User: My target is the YdhG-like domain-containing protein from Salinibacterium hongtaonis. How does my 78-residue minibinder sit on it?

Target: MAENPETVDDYIASFDAEVQAMLRRVQLAIHAGITEGGARDAPETISYGIVRVSINGRYGIYFGAWKKHIGMYPVPVFEGELEKEIAPYRSGKDSVNFVYGLPLPESLITKAAAEITRRTLAR

Starting design: VIKISELFKKLYKLNKKLRKALSKSGGSSLSSEELASFRNEISELRKMFESADDPGDDEADSFRAFLITVENKLQDFA

In silico complex, binder last:
């Protein structure tokens, strides 16, 4: 569909129904995490051709759909159990992938987004 | 030591070069030579970023996100 969508809704609508559903699940999980992490302002924009979720006016968390996965970034190296849980999804030092056809770990996405939010607000 | 603003300029130019190459490919895969060249440029930008002076957390996170976006764009056409 549109290569440069004007809205997040247009961006998501440009994909197949299955990808749209996964994008909405990731979107909701990220927002739940941002709220849990203590931010109250998380507007969405299209940035670099994908969705950016701001965190109280800060750059925040990006997510988007690619050919074989949904990506979320930047995801810093966590510590302890959270990093053990996120490690299977890492695609690089600062990124995670959720491969199509595999279960989407919404509660883990929320935990990650909450920790990212807490770190962002502490800076 | 390179400034974050110069790294953004280089990444913007790389992204534009990649978009041009993808447009010329007609939605097909890039050649193995093109892929290797782009992967090399991404790797060099990442090395420069990792050796840069402290750019501030917000700008660094934005750069990481942009670089990862370019990497994924390239990977989709591998």
């Amino acid at each position: 569909m549109a290569e440069n969508p004007e809205t997040v809704d247009d961006y998501i609508a440009s994909f197949d129904a299955e990808v749209q559903a996964m994008l909405r699940r990731v979107q909701l999980a990220i927002h739940a995490g941002i709220t849990e992490g203590g931010a109250r302002d998380a507007p969405e924009t299209i940035s670099y051709g994908i969705v950016r979720v701001s965190i109280n006016g800060r750059y925040g968390i990006y997510f988007g759909a690619w050919k074989k996965h949904i990506g979320m970034y930047p995801v810093p190296v966590f510590e302890g159990e959270l990093e053990k849980e996120i490690a299977p999804y890492r695609s690089g030092k600062d990124s995670v992938n959720f491969v199509y056809g595999l279960p989407l770990p919404e509660s883990l996405i929320t935990k990650a987004a909450a920790e990212i939010t807490r770190r962002t607000l502490a800076r | 030591v390179i400034k974050i603003s110069e790294l953004f300029k280089k990444l913007y130019k790389l992204n534009k070069k990649l978009r041009k190459a993808l447009s010329k490919s007609g939605g097909s895969s890039l050649s193995s030579e093109e892929l290797a060249s782009f992967r090399n440029e991404i790797s060099e930008l990442r090395k420069m970023f990792e050796s840069a002076d402290d750019p501030g957390d917000d700008e660094a996170d934005s750069f990481r996100a942009f670089l990862i976006t370019v990497e994924n764009k390239l990977q989709d056409f591998a």

Expert: The structures and binding outcomes here are all computed predictions, with nothing measured. The binder lays helix 3 across the target's strands and neighbouring loops. Its Ser62, Ala65, Phe66, Ile68, Thr69 and Asn72 cover an aromatic surface formed by target Tyr48, Tyr59, Tyr62, Trp66, His69 and Tyr73. Binder Asp58 and Asp61 form salt bridges with target arginines, while binder Arg64 pairs with target Asp94.

User: Would R46M be expected to raise or lower binding?

Expert: Lower it, most likely. Binder Arg46, in helix 2, has no consistent partner on the target. Methionine reaches target Tyr48, but the binder sits differently, perhaps less favourably. The starting design remains the incumbent, the best so far, on which each candidate is built.

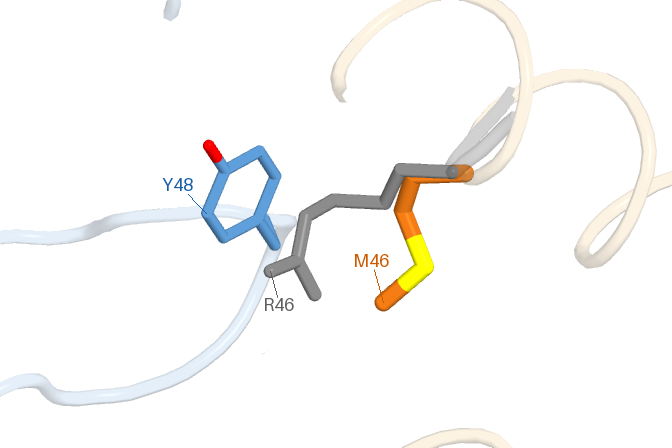
R46M near target Tyr48, with the old binder overlaid on the new pose (old side chain gray, new orange, target blue). Throughout, dashed lines are the polar contacts of just the one model drawn; some don't hold up in repeat predictions, and the text doesn't count them.

User: With D61Y and D76Q, would you call the result a stronger or weaker binder?

Expert: Much weaker, by prediction. In helix 3, Tyr61 still touches target Pro74 but loses aspartate's salt bridge to target Arg123, which binder Asp57 also leaves. Gln76 keeps the old contacts with target Trp66 and Lys67. This candidate cannot separate the two edits, and both are dropped.

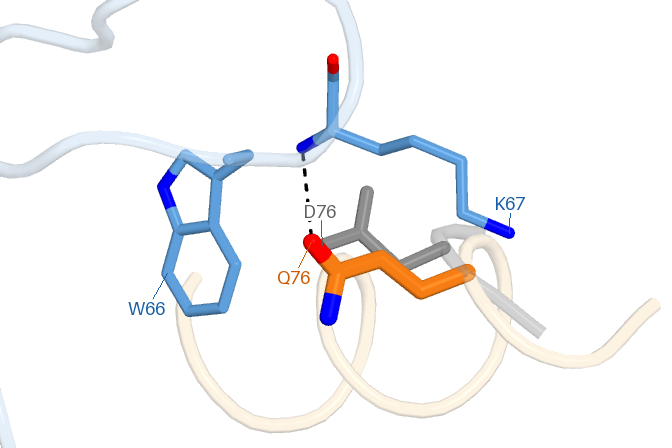
D76Q beside target Trp66 and Lys67.

User: Is T69I worth synthesizing for tighter binding?

Expert: Probably not; predicted binding looks unchanged. Threonine in helix 3 rests against target Tyr48 and Trp66, and the greasier isoleucine also reaches target Ile50, Tyr62 and Tyr73. However, binder Ser62 loses its hydrogen bond to target Tyr48, possibly offsetting the gain. Threonine stays.

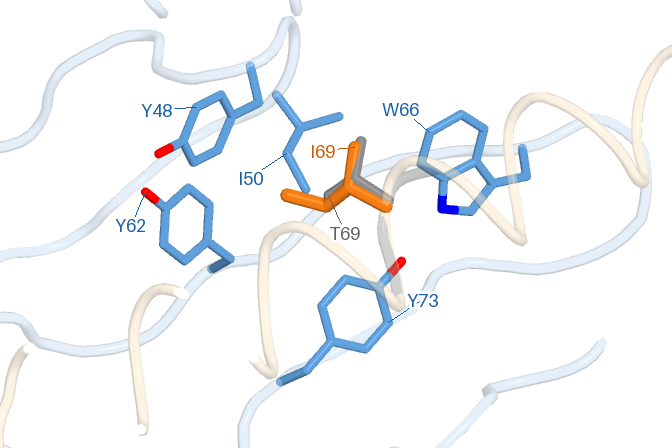
T69I among target Tyr48, Ile50, Tyr62, Trp66 and Tyr73.

User: I'm worried S62E might wreck binding. Should I be?

Expert: No, it is predicted to enhance it. Serine hydrogen-bonds to target Tyr48 and touches target Tyr59. The longer, negative glutamate keeps the latter contact, forms a salt bridge with target Arg52 and hydrogen-bonds to target Tyr62. Reach and charge together plausibly explain the gain. This candidate becomes the incumbent.

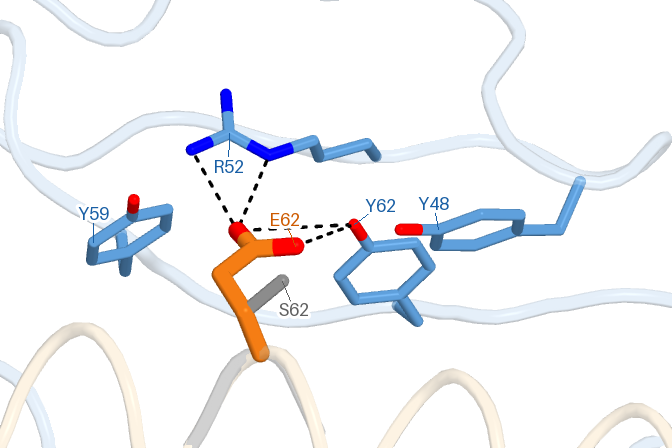
S62E with target Tyr48, Arg52, Tyr59 and Tyr62.

User: What happens to affinity when G56D is introduced?

Expert: Computed affinity holds steady. Neither glycine nor aspartate makes a lasting target contact from this binder loop, and the edit is left behind.

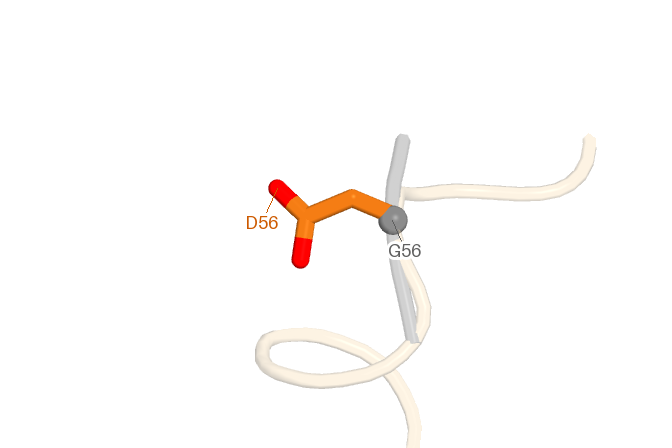
G56D, with no target residue close enough to draw.

User: Relative to the incumbent, would D58Y raise or lower binding?

Expert: Neither, by prediction. Aspartate in helix 3 forms salt bridges with target Arg58 and Arg123. Tyrosine gives these up and lies against target Arg58 and Tyr59, so ring packing may substitute for charge pairing. Aspartate stays.

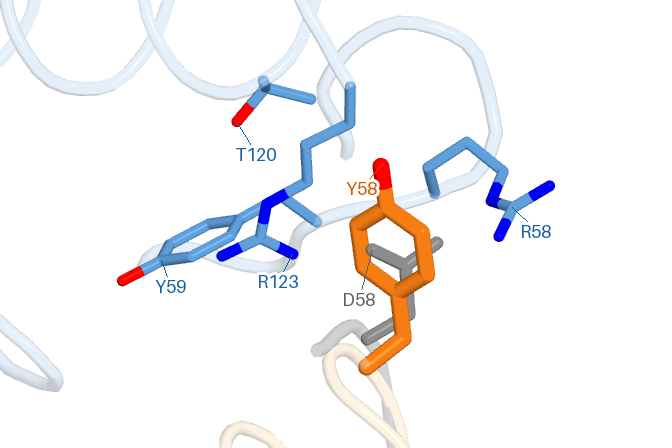
D58Y near target Arg58, Tyr59 and Arg123.

User: Would D58F with A65K make a stronger or weaker binder?

Expert: A far weaker one is predicted. No reliable bound arrangement emerges, so the new contacts are unknown. Phenylalanine cannot make binder Asp58's salt bridges, and a long, charged lysine may fit poorly where binder Ala65 meets target Tyr62 and Tyr73. Either could contribute, and neither is kept.

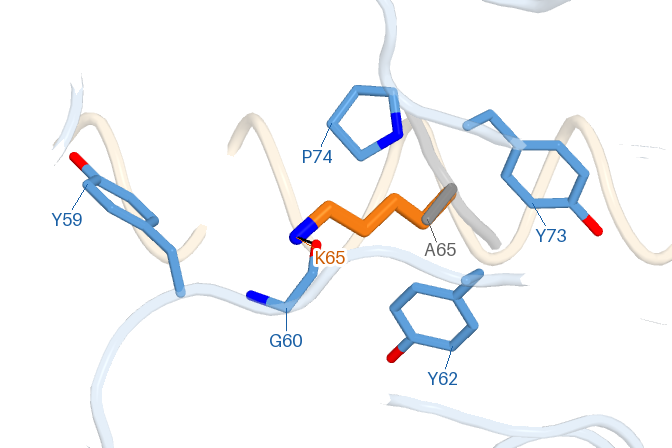
A65K among target Tyr59, Tyr62, Tyr73 and Pro74.

User: Is D76Q alone worth making?

Expert: No, it is expected to bind worse. Both residues touch target Trp66 and hydrogen-bond with target Lys67, so the contacts don't explain the drop. Losing a negative charge near that lysine might matter. Aspartate stays.

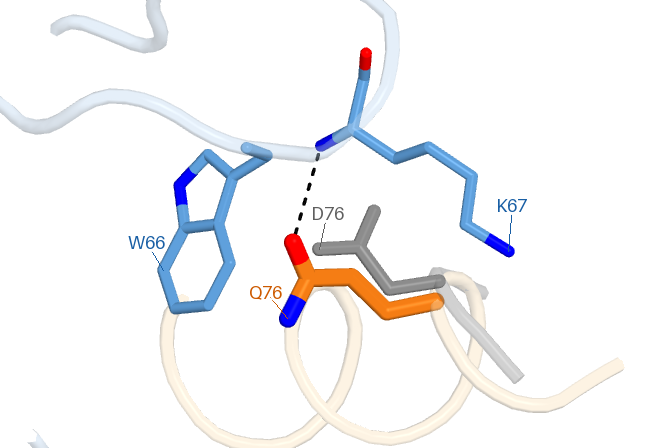
D76Q next to target Trp66 and Lys67.

User: Should I worry about D57N with E62G?

Expert: Yes, binding is predicted to worsen. In the binder's loop, Asn57 loses aspartate's contact with target Arg123. Binder Gly62, lacking a side chain, gives up the bonds to target Arg52 and Tyr62 and only grazes target Tyr48 and Tyr59. Either loss could matter, and the incumbent stands.

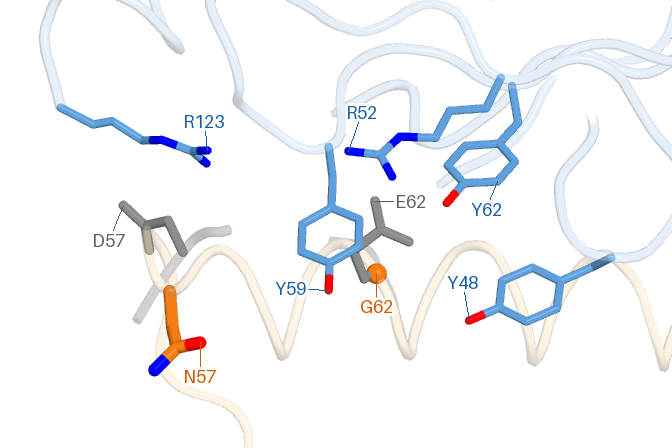
E62G and D57N with target Tyr48, Arg52, Tyr59, Tyr62 and Arg123.

User: What happens to affinity with D61W and F66Y?

Expert: Modelled affinity stays level. Binder Trp61 trades the salt bridge with target Arg123 for broader packing against target Tyr59, Pro74, Pro76 and Ile116. Binder Tyr66 leans on target Tyr48, as phenylalanine does. The added contacts bring no net benefit, so neither edit carries forward.

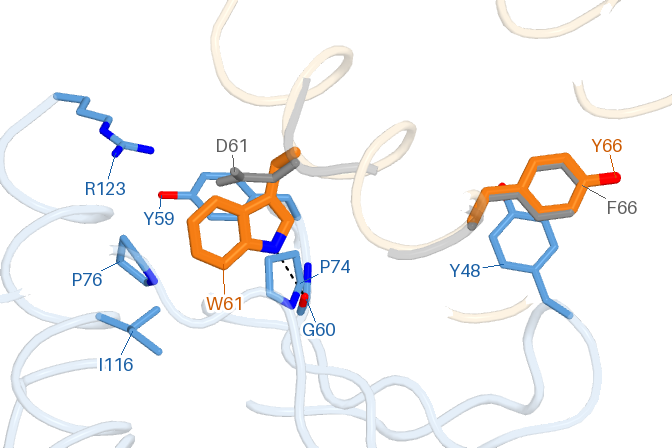
D61W and F66Y with target Tyr48, Tyr59, Pro74, Pro76, Ile116 and Arg123.

User: Would you expect A65V to raise or lower binding?

Expert: Neither; I would expect little change. Valine keeps alanine's contacts with target Tyr62 and Tyr73 and adds target Pro74. Meanwhile, binder Glu62 switches from target Arg52 and Tyr62 to target Tyr48, suggesting that it has alternative partners. Alanine stays.

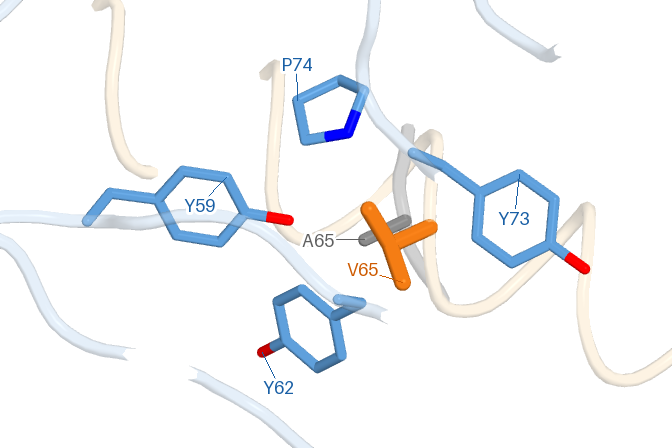
A65V among target Tyr59, Tyr62, Tyr73 and Pro74.

User: If D57S and F66Q are made, is the binder stronger or weaker?

Expert: Stronger, in the prediction. Binder Ser57 only brushes target Arg123, where aspartate makes firmer contact. Binder Gln66 preserves phenylalanine's packing against target Tyr48, and its amide hydrogen-bonds to target Tyr62. Helix 1 also engages target Tyr48 through binder Leu11, Tyr12 and Asn15. These additions may explain the gain, though neither edit is tested alone. Both join S62E in the new incumbent.

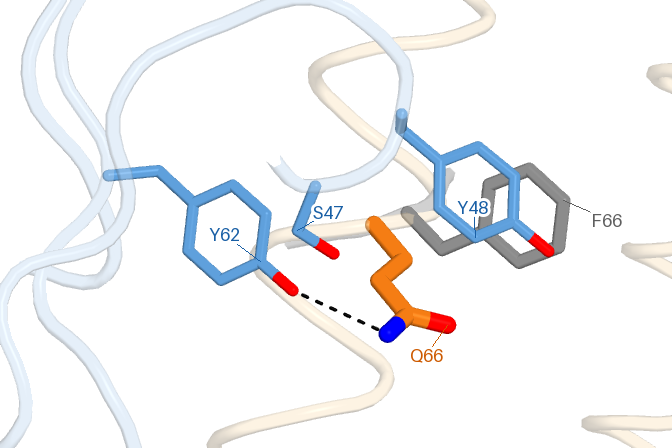
F66Q beside target Ser47, Tyr48 and Tyr62.

User: Is E62D worth synthesizing?

Expert: No, predicted binding is worse. Aspartate retains the contacts with target Arg52, Tyr59 and Tyr62 but loses the hydrogen bond to the backbone of target Gly60. It is one carbon shorter, which suggests that reach matters as well as charge. Glutamate stays.

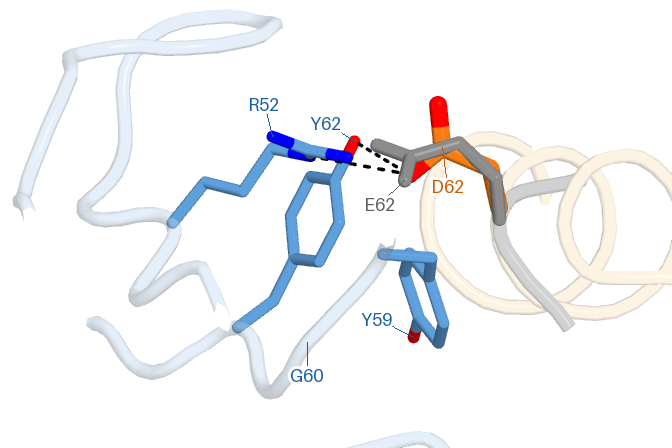
E62D with target Arg52, Tyr59, Gly60 and Tyr62.

User: Should I be concerned about R19K with I68D?

Expert: Yes, binding is expected to weaken. In helix 1, Lys19 loses arginine's glancing contact with target Asn4. Binder Ile68 sits against target Tyr73, Asp94 and Ser95, and replacing it with aspartate puts two negative charges close together. Repulsion is plausible, but the edits' effects are not separated. Both are dropped.

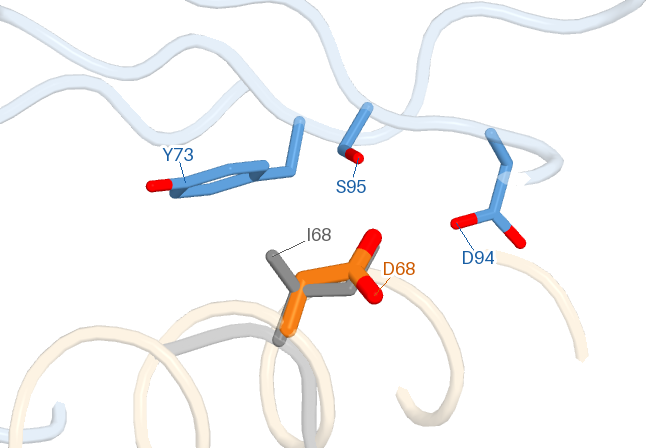
I68D near target Tyr73, Asp94 and Ser95.

User: What do T69V and N72W do to affinity?

Expert: Predicted affinity falls sharply. Binder Val69 keeps threonine's partners and adds target Tyr62 and Tyr73. Binder Trp72 lies against target Trp66, His69 and Tyr73 but lacks asparagine's hydrogen bond to that histidine. Lost polarity or added bulk may be costly, though neither edit can be singled out. The incumbent stands.

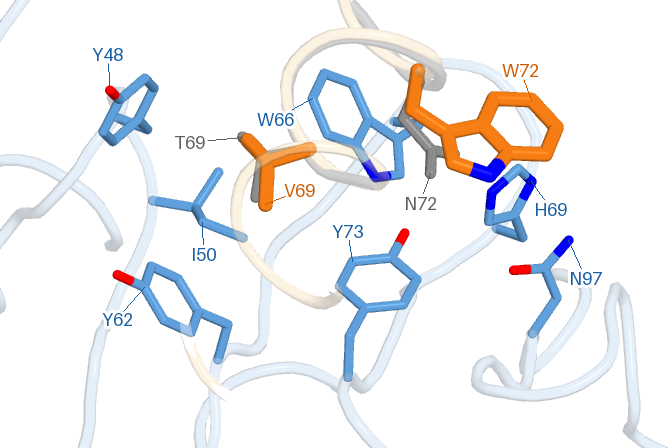
T69V and N72W with target Tyr48, Ile50, Tyr62, Trp66, His69 and Tyr73.

User: Would E62W be expected to raise or lower binding?

Expert: Lower it greatly, by prediction. Glutamate's contacts with target Arg52, Tyr59, Gly60 and Tyr62 vanish, and the binder settles differently, with tryptophan against target Gly92. A bulky, neutral ring probably cannot serve that polar network. Glutamate stays.

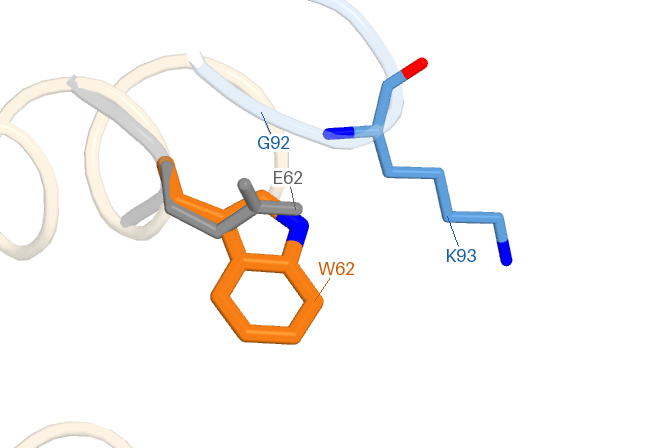
E62W near target Gly92 and Lys93, with the old binder overlaid on the new pose.

User: Does D61W alone give a stronger or weaker binder?

Expert: Neither; computed binding is comparable. Tryptophan keeps the contact with target Tyr59 and exchanges the salt bridge to target Arg123 for packing against target Pro74, Pro76 and Asp94. The trade seems even, and the incumbent stays.

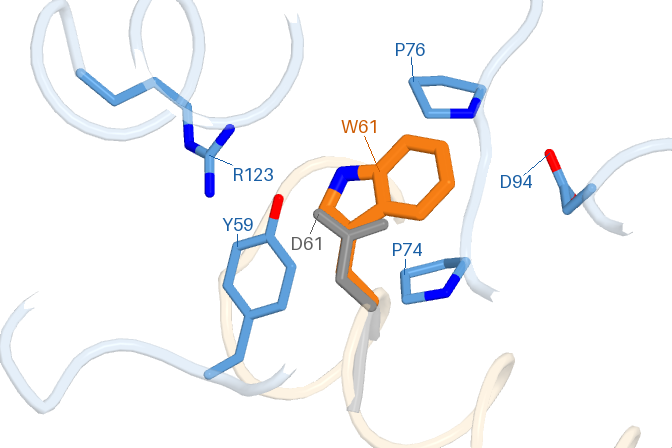
D61W among target Tyr59, Pro74, Pro76, Asp94 and Arg123.

User: Which design is best overall?

Expert: The one carrying D57S, S62E and F66Q. It is predicted to bind far better than the start, with a confidently modelled interface.

Final design: VIKISELFKKLYKLNKKLRKALSKSGGSSLSSEELASFRNEISELRKMFESADDPGSDEADEFRAQLITVENKLQDFA

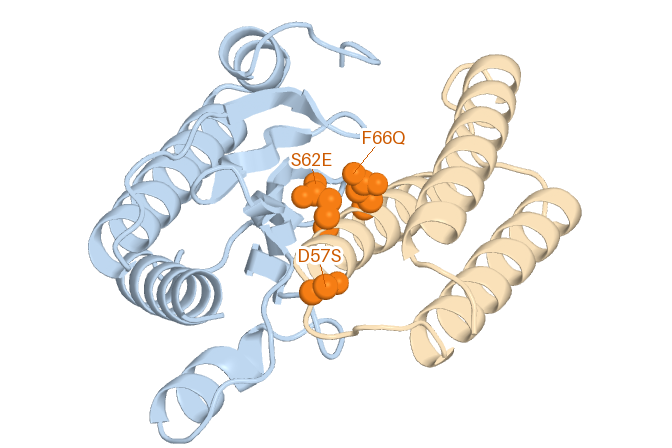
The final complex, with the target pale blue, the binder pale orange and the changed side chains as orange spheres.

User: What does this target want from a binder?

Expert: The predictions favor a helix that covers the target's aromatic surface while offering it hydrogen bonds. The clearest preference is glutamate at binder position 62, which reaches target Arg52, Gly60 and Tyr62 and outperforms serine, aspartate and tryptophan. Binder Asp76, near target Lys67, is preferred over glutamine. Binder Gln66, against target Tyr48 and Tyr62, is favored in combination with binder Ser57.

The predictions also support keeping the binder's position 65 small, 68 hydrophobic and 72 compact and polar. Lysine, aspartate and tryptophan, respectively, are best avoided there, though that evidence comes from paired edits. Binder positions 58 and 61 can tolerate an aromatic ring, and 69 accepts isoleucine, but the extra packing brings no predicted gain.